# Substitutions in a minibinder against a Streptomyces sigma factor domain protein

The target is an RNA polymerase sigma factor 70 region 4 type 2 domain-containing protein from Streptomyces.

Target sequence: MSAAADDPAPDPGGAEDACEREIEVLYAAFQPVVQRKATLAAAGHTQDAWDATQHAFIKAWEHLRRPDAPHVANWQGWLVKTAVRHVLFARRHDSSTVPLEDTDRPGDQVLLEDHVVLKETYQSTLDAIADLTERQRQALVLVHIAGCSTTEAARDMGVTNSTVRNLIHQARSRLTAATGEASDV

Starting binder: MSKREQRRRLERFGGKDPFDQLIAFLWFYSNNPDATEEEIRRFLEALKNGRFEEFLEERYPEEEEE

Modelled complex:
Amino acid sequence: MSAAADDPAPDPGGAEDACEREIEVLYAAFQPVVQRKATLAAAGHTQDAWDATQHAFIKAWEHLRRPDAPHVANWQGWLVKTAVRHVLFARRHDSSTVPLEDTDRPGDQVLLEDHVVLKETYQSTLDAIADLTERQRQALVLVHIAGCSTTEAARDMGVTNSTVRNLIHQARSRLTAATGEASDV
Amino acid sequence: MSKREQRRRLERFGGKDPFDQLIAFLWFYSNNPDATEEEIRRFLEALKNGRFEEFLEERYPEEEEE
């Protein structure tokens, strides 16, 4: 037994260091995209989007550490879907105690009036997403924001493809009416 | 995501349906965090004016043809 005592460098480190470097690359490349898509999925609740984004990268790191994990061909898609699914389905013990005002990132207000038209269109869309029923939002967001097929969305939601299509159709009417009424989308 | 992949995805939304145009806007906006407000405005105008394919060729040229 004492022969093994000379190896205190239980360095999983070669593999773990490589995983940490790869997660850093993924984060630098994809965090802004994942955050924006999670924000859309959360209907503008920035804290929920942040939590979901961090969750996705933690899951990516866990995935990279498993020697038998399936290969991921498209990390952006994988991360986005993971984050969006977290927003939509992981609300069991809702900790939405974060006030809405925390959603403001004032900094220097990103250009004063430069974003008036864009902000109105974007905000109207977020409001419309927030007004959808939970199932309408899930279907819309999974398919059109996260890029899931209707089959994937149906599986995630526990419904049929036909139901997903119907929910998206209903969501379409609400989004078109809300954004057309509030702006000239 | 590369510009070529973005172009391929955006071509799927190139119809005149207002819903498709809204989804294309959200997709472009969310996938281009470095886009300026002017670029996003041009995207919206191209969608509304039916010049979406011209926008795609200008913003996502098919391969360094220059």
């Amino acid at each position: 037994m004492s022969a093994a005592a000379d190896d205190p460098a239980p360095d999983p480190g070669g593999a773990e260091d490589a995983c940490e470097r790869e997660i850093e690359v993924l984060y630098a490349a994809f965090q802004p995209v994942v955050q924006r898509k999670a924000t859309l999925a959360a209907a503008g609740h920035t804290q929920d989007a942040w939590d979901a984004t961090q969750h996705a990268f933690i899951k990516a790191w866990e995935h990279l550490r498993r020697p038998d994990a399936p290969h991921v061909a498209n990390w952006q898609g994988w991360l986005v879907k993971t984050a969006v699914r977290h927003v939509l389905f992981a609300r069991r013990h809702d900790s939405s105690t974060v006030p809405l005002e925390d959603t403001d990132r004032p900094g220097d207000q990103v250009l004063l009036e430069d974003h008036v038209v864009l902000k109105e269109t974007y905000q109207s869309t977020l409001d419309a997403i927030a007004d959808l029923t939970e199932r309408q939002r899930q279907a819309l967001v999974l398919v059109h924001i996260a890029g899931c097929s209707t089959t994937e969305a149906a599986r995630d939601m526990g419904v049929t493809n036909s139901t997903v299509r119907n929910l998206i159709h209903q969501a379409r009417s609400r989004l078109t009416a809300a954004t057309g009424e509030a702006s000239d989308v | 995501m590369s510009k070529r992949e973005q172009r391929r995805r955006l071509e799927r939304f190139g119809g005149k349906d207002p819903f498709d145009q809204l989804i294309a806007f959200l997709w472009f906006y969310s996938n281009n965090p470095d886009a300026t407000e002017e670029e996003i405005r041009r995207f919206l105008e191209a969608l509304k004016n039916g010049r979406f394919e011209e926008f795609l060729e200008e913003r996502y040229p098919e391969e360094e043809e220059e």

None of these binders was made or tested; all structures and binding effects are predictions.

1. Variant Phe19Glu/Tyr29Phe shows a large predicted loss in affinity. In the starting binder's second helix, Phe19 lies against target Leu140, His144 and Arg172, and Tyr29 against target Arg36 and Tyr122. The variant cannot be docked reliably. A carboxylate in a partly hydrophobic site seems the harsher change, but the missing tyrosine hydroxyl may also matter.

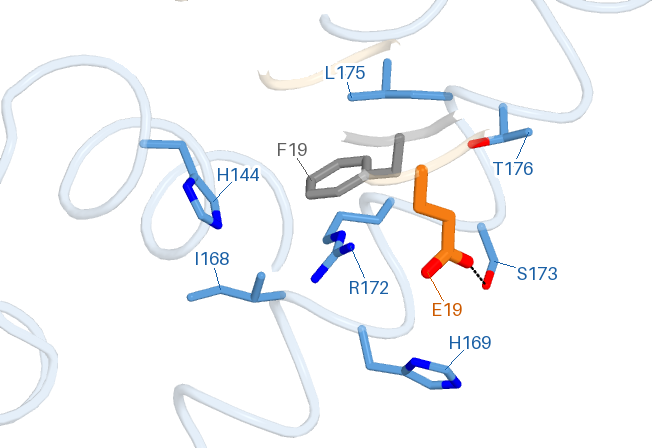
Phe19Glu near target His144, Arg172 and Leu175, with the old side chain gray, the new one orange and target residues blue. Throughout, dashed lines are the polar contacts of just the one model drawn; only those that persist from model to model count as bonds in the text.

2. With Ile23Gln/Glu37Asp, predicted affinity falls far below the starting level. Ile23 rests on target His144, while Glu37, in the third helix, hydrogen-bonds to the backbone of target His115 despite the like charge of nearby target Asp114. No dependable pose emerges, so I cannot separate the polar replacement from the shortened acid.

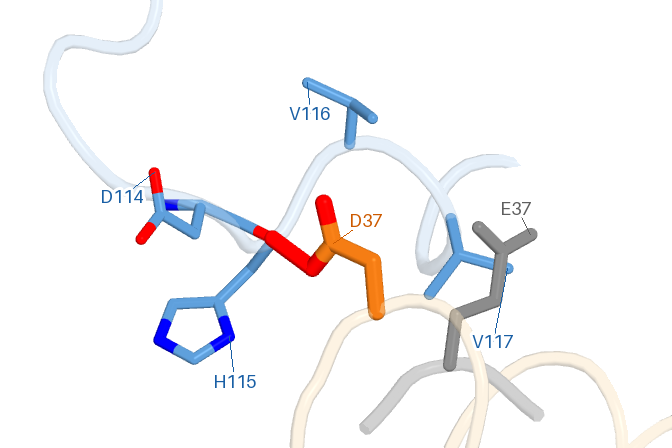
Glu37Asp beside target Asp114 and His115.

3. The Leu22Asn/Leu26Ile pair is predicted to compromise affinity. Leu22 touches target Leu175 and Thr179, whereas asparagine offers only a hydrogen bond to that threonine. Branched Ile26 keeps target Thr125 but gives up target Leu40. Both substitutions thin the helix's hydrophobic face, and new contacts from binder Phe19 and Phe25 apparently do not compensate.

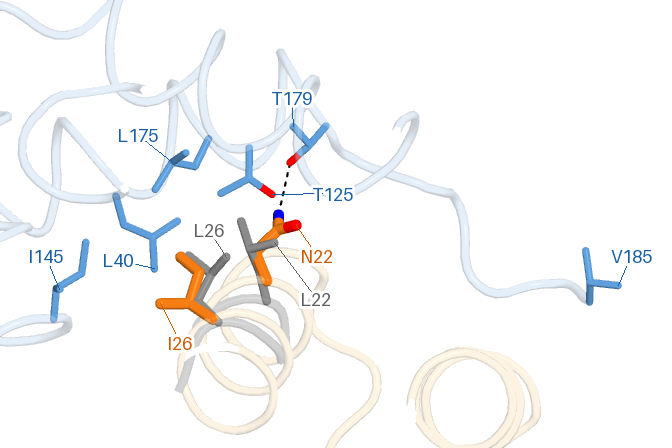
Leu22Asn and Leu26Ile among target Leu40, Thr125, Leu175 and Thr179.

4. Variant Pro18Ala/Glu37Asp comes out with lower computed affinity. Alanine loses the proline's contact with target Thr176, and binder Leu22 slips off target Thr179. Asp37 hydrogen-bonds to target His115 but no longer leans on target Asp114. Loosened packing at the start of the second helix may contribute, though the aspartate could too.

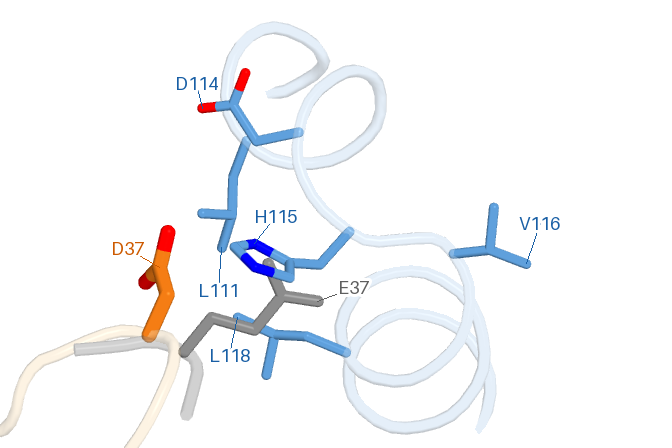
Glu37Asp near target Asp114, His115 and Leu118.

5. For Ile40Tyr/Arg41Leu, predicted affinity improves, and this becomes the working design. Ile40 touched only target Leu118; tyrosine keeps that contact, adds target Leu112 and hydrogen-bonds to target Arg36. Arg41 had no lasting partner, but leucine settles against target His115 and Leu118, and binder Leu44 joins it at the latter. Together they seem to give the third helix a proper hydrophobic footing.

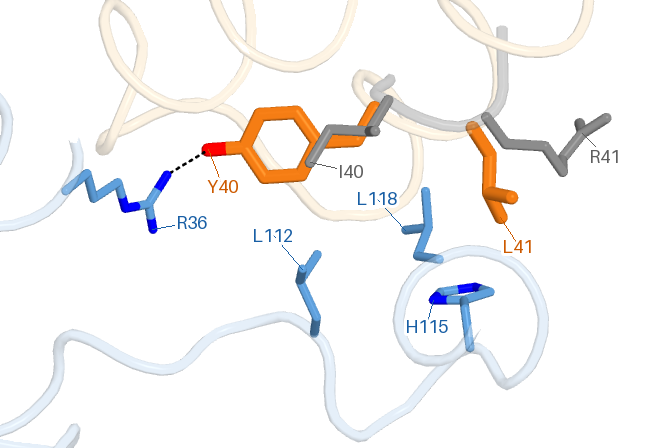
Ile40Tyr and Arg41Leu with target Arg36, Leu112, His115 and Leu118.

6. The Phe19Tyr/Glu37Asp substitutions weaken predicted binding. Tyr19 preserves the ring's contacts and adds a hydrogen bond to target His144. Asp37, however, trades hydrogen bonds to the backbone of target Leu112, Glu113 and Asp114 for one to target His115, and binder Tyr40 loses target Leu112. I suspect the shorter acid, which has accompanied every loss it was tried in, though never alone.

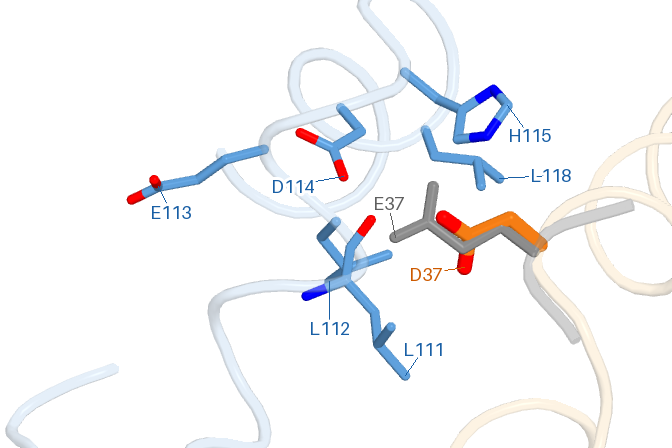
Glu37Asp beside target Leu112, Glu113, Asp114 and His115.

7. Variant Asn32Met/Tyr40Phe suffers a large drop in modelled affinity, with no trustworthy placement on the target. Asn32, in a loop, only grazed target Arg36. Phenylalanine removes the hydroxyl with which Tyr40 bonds to that arginine, a plausible cause, although methionine might also disturb the loop.

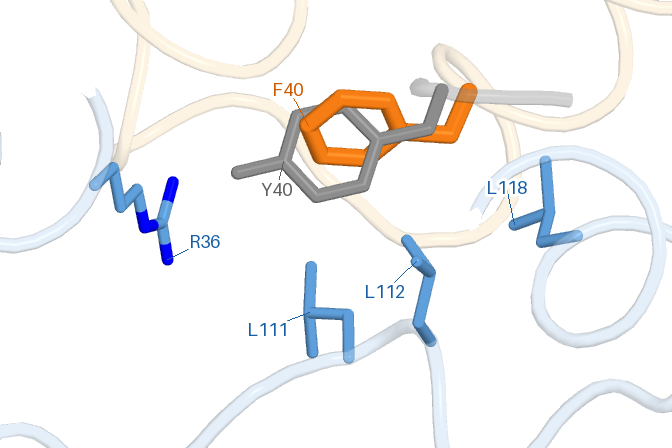
Tyr40Phe near target Arg36, Leu112 and Leu118.

8. With Phe25Leu/Asn31Glu, expected affinity is greatly diminished. Glu31 keeps the asparagine's hydrogen bond to target Gln76 and gains a salt bridge to target Lys37. Leu25 still reaches target Thr121 but not Leu118, and binder Tyr29 and Glu37 both lose target Leu112. The missing aromatic bulk probably outweighs the new charge pair.

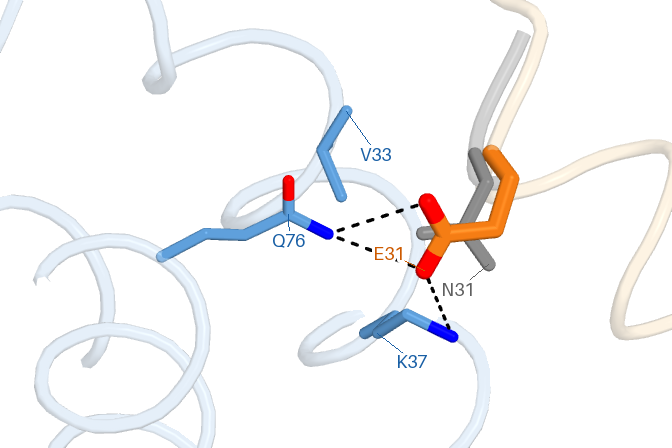
Asn31Glu with target Val33, Lys37 and Gln76.

9. The Glu37Tyr/Tyr40Gln pair reduces predicted affinity. Tyr37 lies against target His115 and Leu118 but forfeits the glutamate's bonds to the target backbone. Gln40 retains target Leu118 while losing target Arg36 and Leu112. A ring at 37 does not appear to make up for these losses.

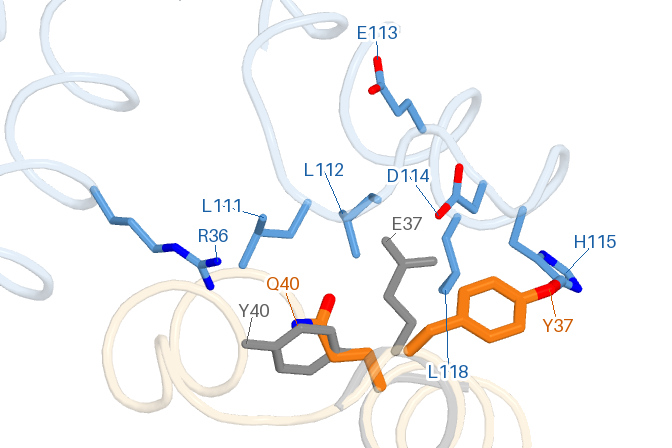
Glu37Tyr and Tyr40Gln near target Arg36, Leu112, His115 and Leu118.

10. Variant Tyr40Glu/Leu44Met is computed to bind far more weakly. Glu40 forms a salt bridge with target Arg36 but lets go of target Leu112, as do binder Tyr29 and Glu37. Met44 touches target Thr121 in place of the leucine's partner, target Leu118. With rounds 7 and 9, this suggests that position 40 needs both ring and hydroxyl.

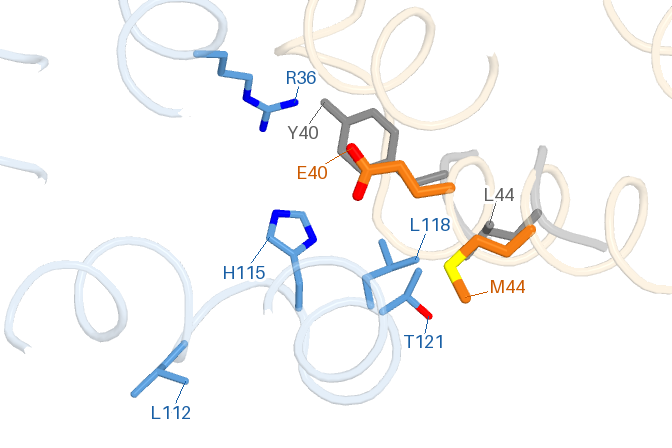
Tyr40Glu and Leu44Met among target Arg36, Leu112, Leu118 and Thr121.

11. For Arg9Gln/Tyr29Leu, predicted affinity drops steeply, and the model finds no convincing complex. Arg9, in the first helix, makes no persistent target contact, whereas Tyr29 spans target Arg36, Leu112 and Tyr122. Leucine is therefore the likelier culprit, perhaps too small to bridge them.

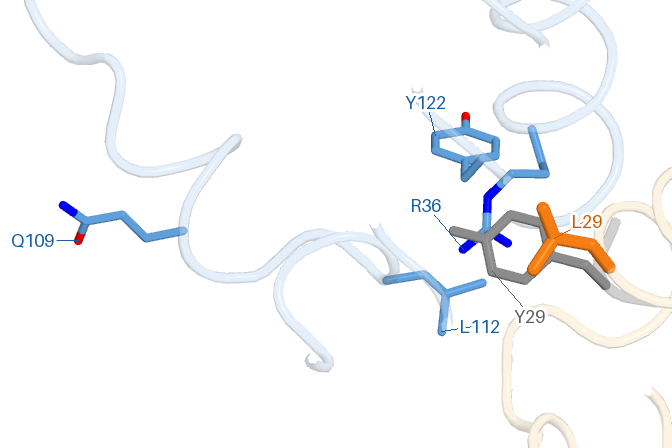
Tyr29Leu near target Arg36, Leu112 and Tyr122.

12. The Gln21Lys/Asn31Gln substitutions boost predicted affinity and enter the working design. Position 21 has no regular target partner before or after. Asn31 hydrogen-bonded to target Gln76, and the longer glutamine also reaches target Lys37. Binder Pro18 and Leu44 pick up target Thr176 and Thr121, respectively, while binder Met1 releases target Gln76. The extra amide reach is an attractive explanation, though Lys21 could help indirectly.

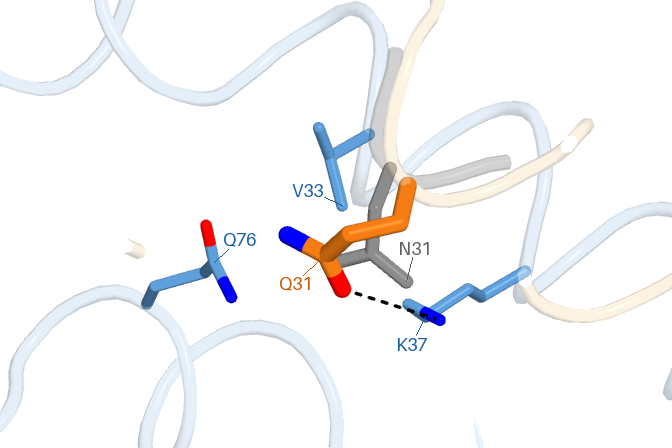
Asn31Gln with target Val33, Lys37 and Gln76.

13. Variant Ser30Trp/Glu37Thr brings a large predicted loss and an unresolved binding mode. Ser30 sits close against target Arg36 and hydrogen-bonds to target Lys37, so tryptophan may simply not fit. Threonine also shortens the side chain that rested on target His115.

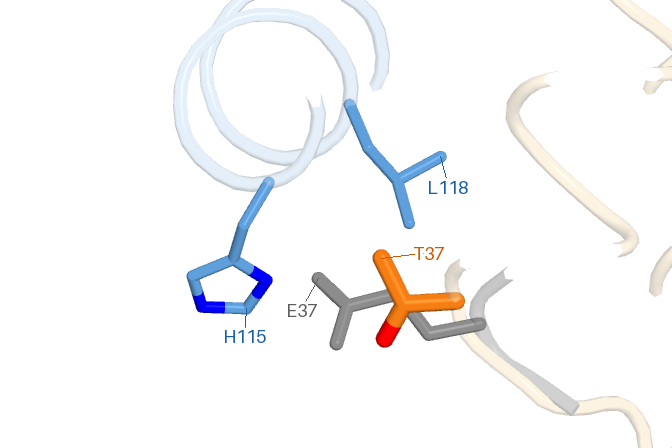
Glu37Thr near target His115 and Leu118, with the variant laid onto the earlier design's pose.

14. With Leu26Gln/Leu44Met, computed affinity falls sharply, and again the pose is uncertain. Leu26 lay against target Leu40 and Thr125, and Leu44 against target Thr121. An amide on the helix's hydrophobic face is probably costly, but Met44 also featured in the loss of round 10.

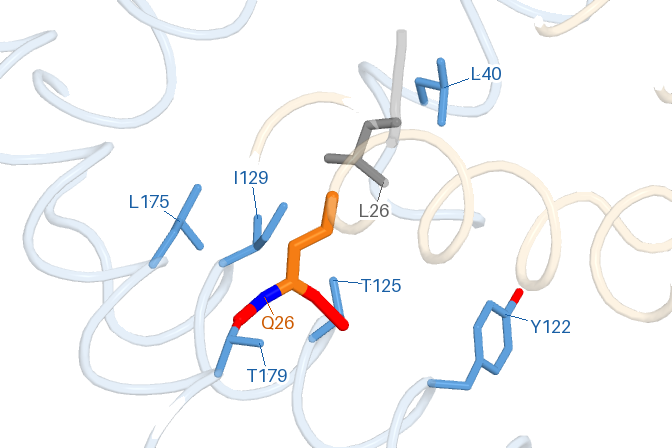
Leu26Gln near target Leu40, Thr125 and Ile129.

15. The Gly14Asp/Leu22Ile pair raises predicted affinity and is carried forward. Position 14, in a loop, stays clear of the target. Leu22 had been touching target Thr125 and Leu175; isoleucine keeps that leucine and turns to target Thr176 and Thr179 instead. A salt bridge from binder Asp20 to target Arg172 is lost. The branched side chain may fit this target helix better, though Asp14 could also steady the loop.

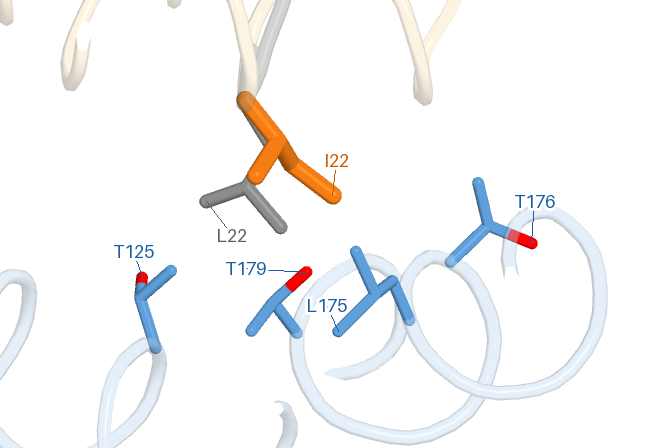
Leu22Ile among target Thr125, Leu175, Thr176 and Thr179.

16. Variant Leu26Tyr/Leu44Tyr leaves predicted affinity about the same and is not adopted. Tyr26 exchanges target Leu40 for Leu126, Ile129 and Ile145 and hydrogen-bonds to the backbone of target Thr125. Tyr44 bonds to target Thr121 and Thr125. Meanwhile, binder Phe25, Tyr40 and residue 44 all leave target Leu118, and binder Tyr29 leaves target Tyr122. The larger rings seem to redistribute the packing without net benefit.

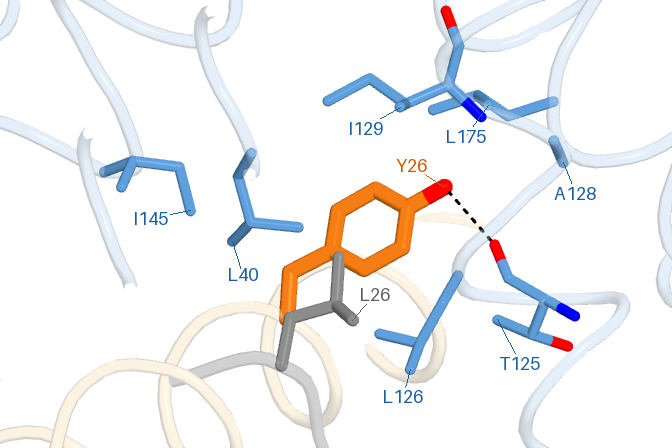
Leu26Tyr near target Leu40, Thr125, Leu126, Ile129 and Ile145.

The best design is that of round 15, combining Gly14Asp/Gln21Lys/Leu22Ile/Asn31Gln/Ile40Tyr/Arg41Leu. Its interface is modelled with confidence, and its predicted binding is far better than that of the starting design.

Final binder: MSKREQRRRLERFDGKDPFDKIIAFLWFYSQNPDATEEEYLRFLEALKNGRFEEFLEERYPEEEEE

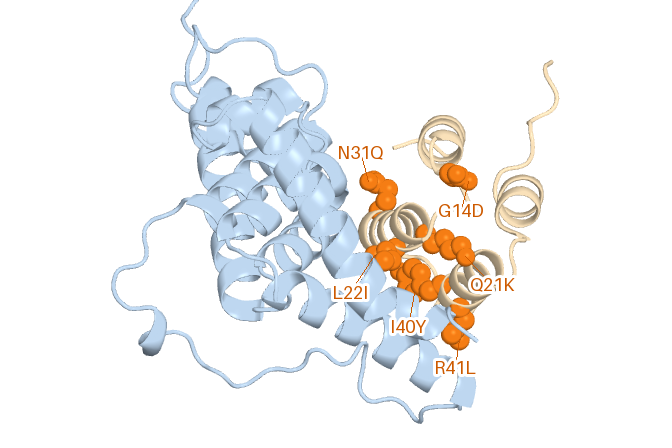
The final complex, with the target pale blue, the binder pale orange and side chains that differ from the start as orange spheres.

Substitutions always came in pairs, so preferences at single positions are inferences. The predictions favor a hydrophobic face along the binder's second helix: Pro18 on target Thr176, Phe19 by target Leu140 and His144, Ile22 on target Leu175, Ile23 on target His144, and Leu26 by target Leu40 and Thr125. They also favor aromatic Phe25 and Tyr29 around target Tyr122. Polar contacts flank this face, with binder Asp17 pairing with target Arg172, small Ser30 bonding to target Lys37, and Gln31 bridging target Lys37 and Gln76. On the third helix, they favor Tyr40, Leu41 and Leu44 around target Leu118, with the tyrosine hydroxyl reaching target Arg36, and a full-length glutamate at 37.

The models argue against acids or amides on the hydrophobic face, smaller side chains in place of its aromatics, bulk at binder position 30 and a shorter residue at 37. New salt bridges did not rescue variants that gave up packing, and tyrosines at binder positions 26 and 44 together were tolerated without predicted gain.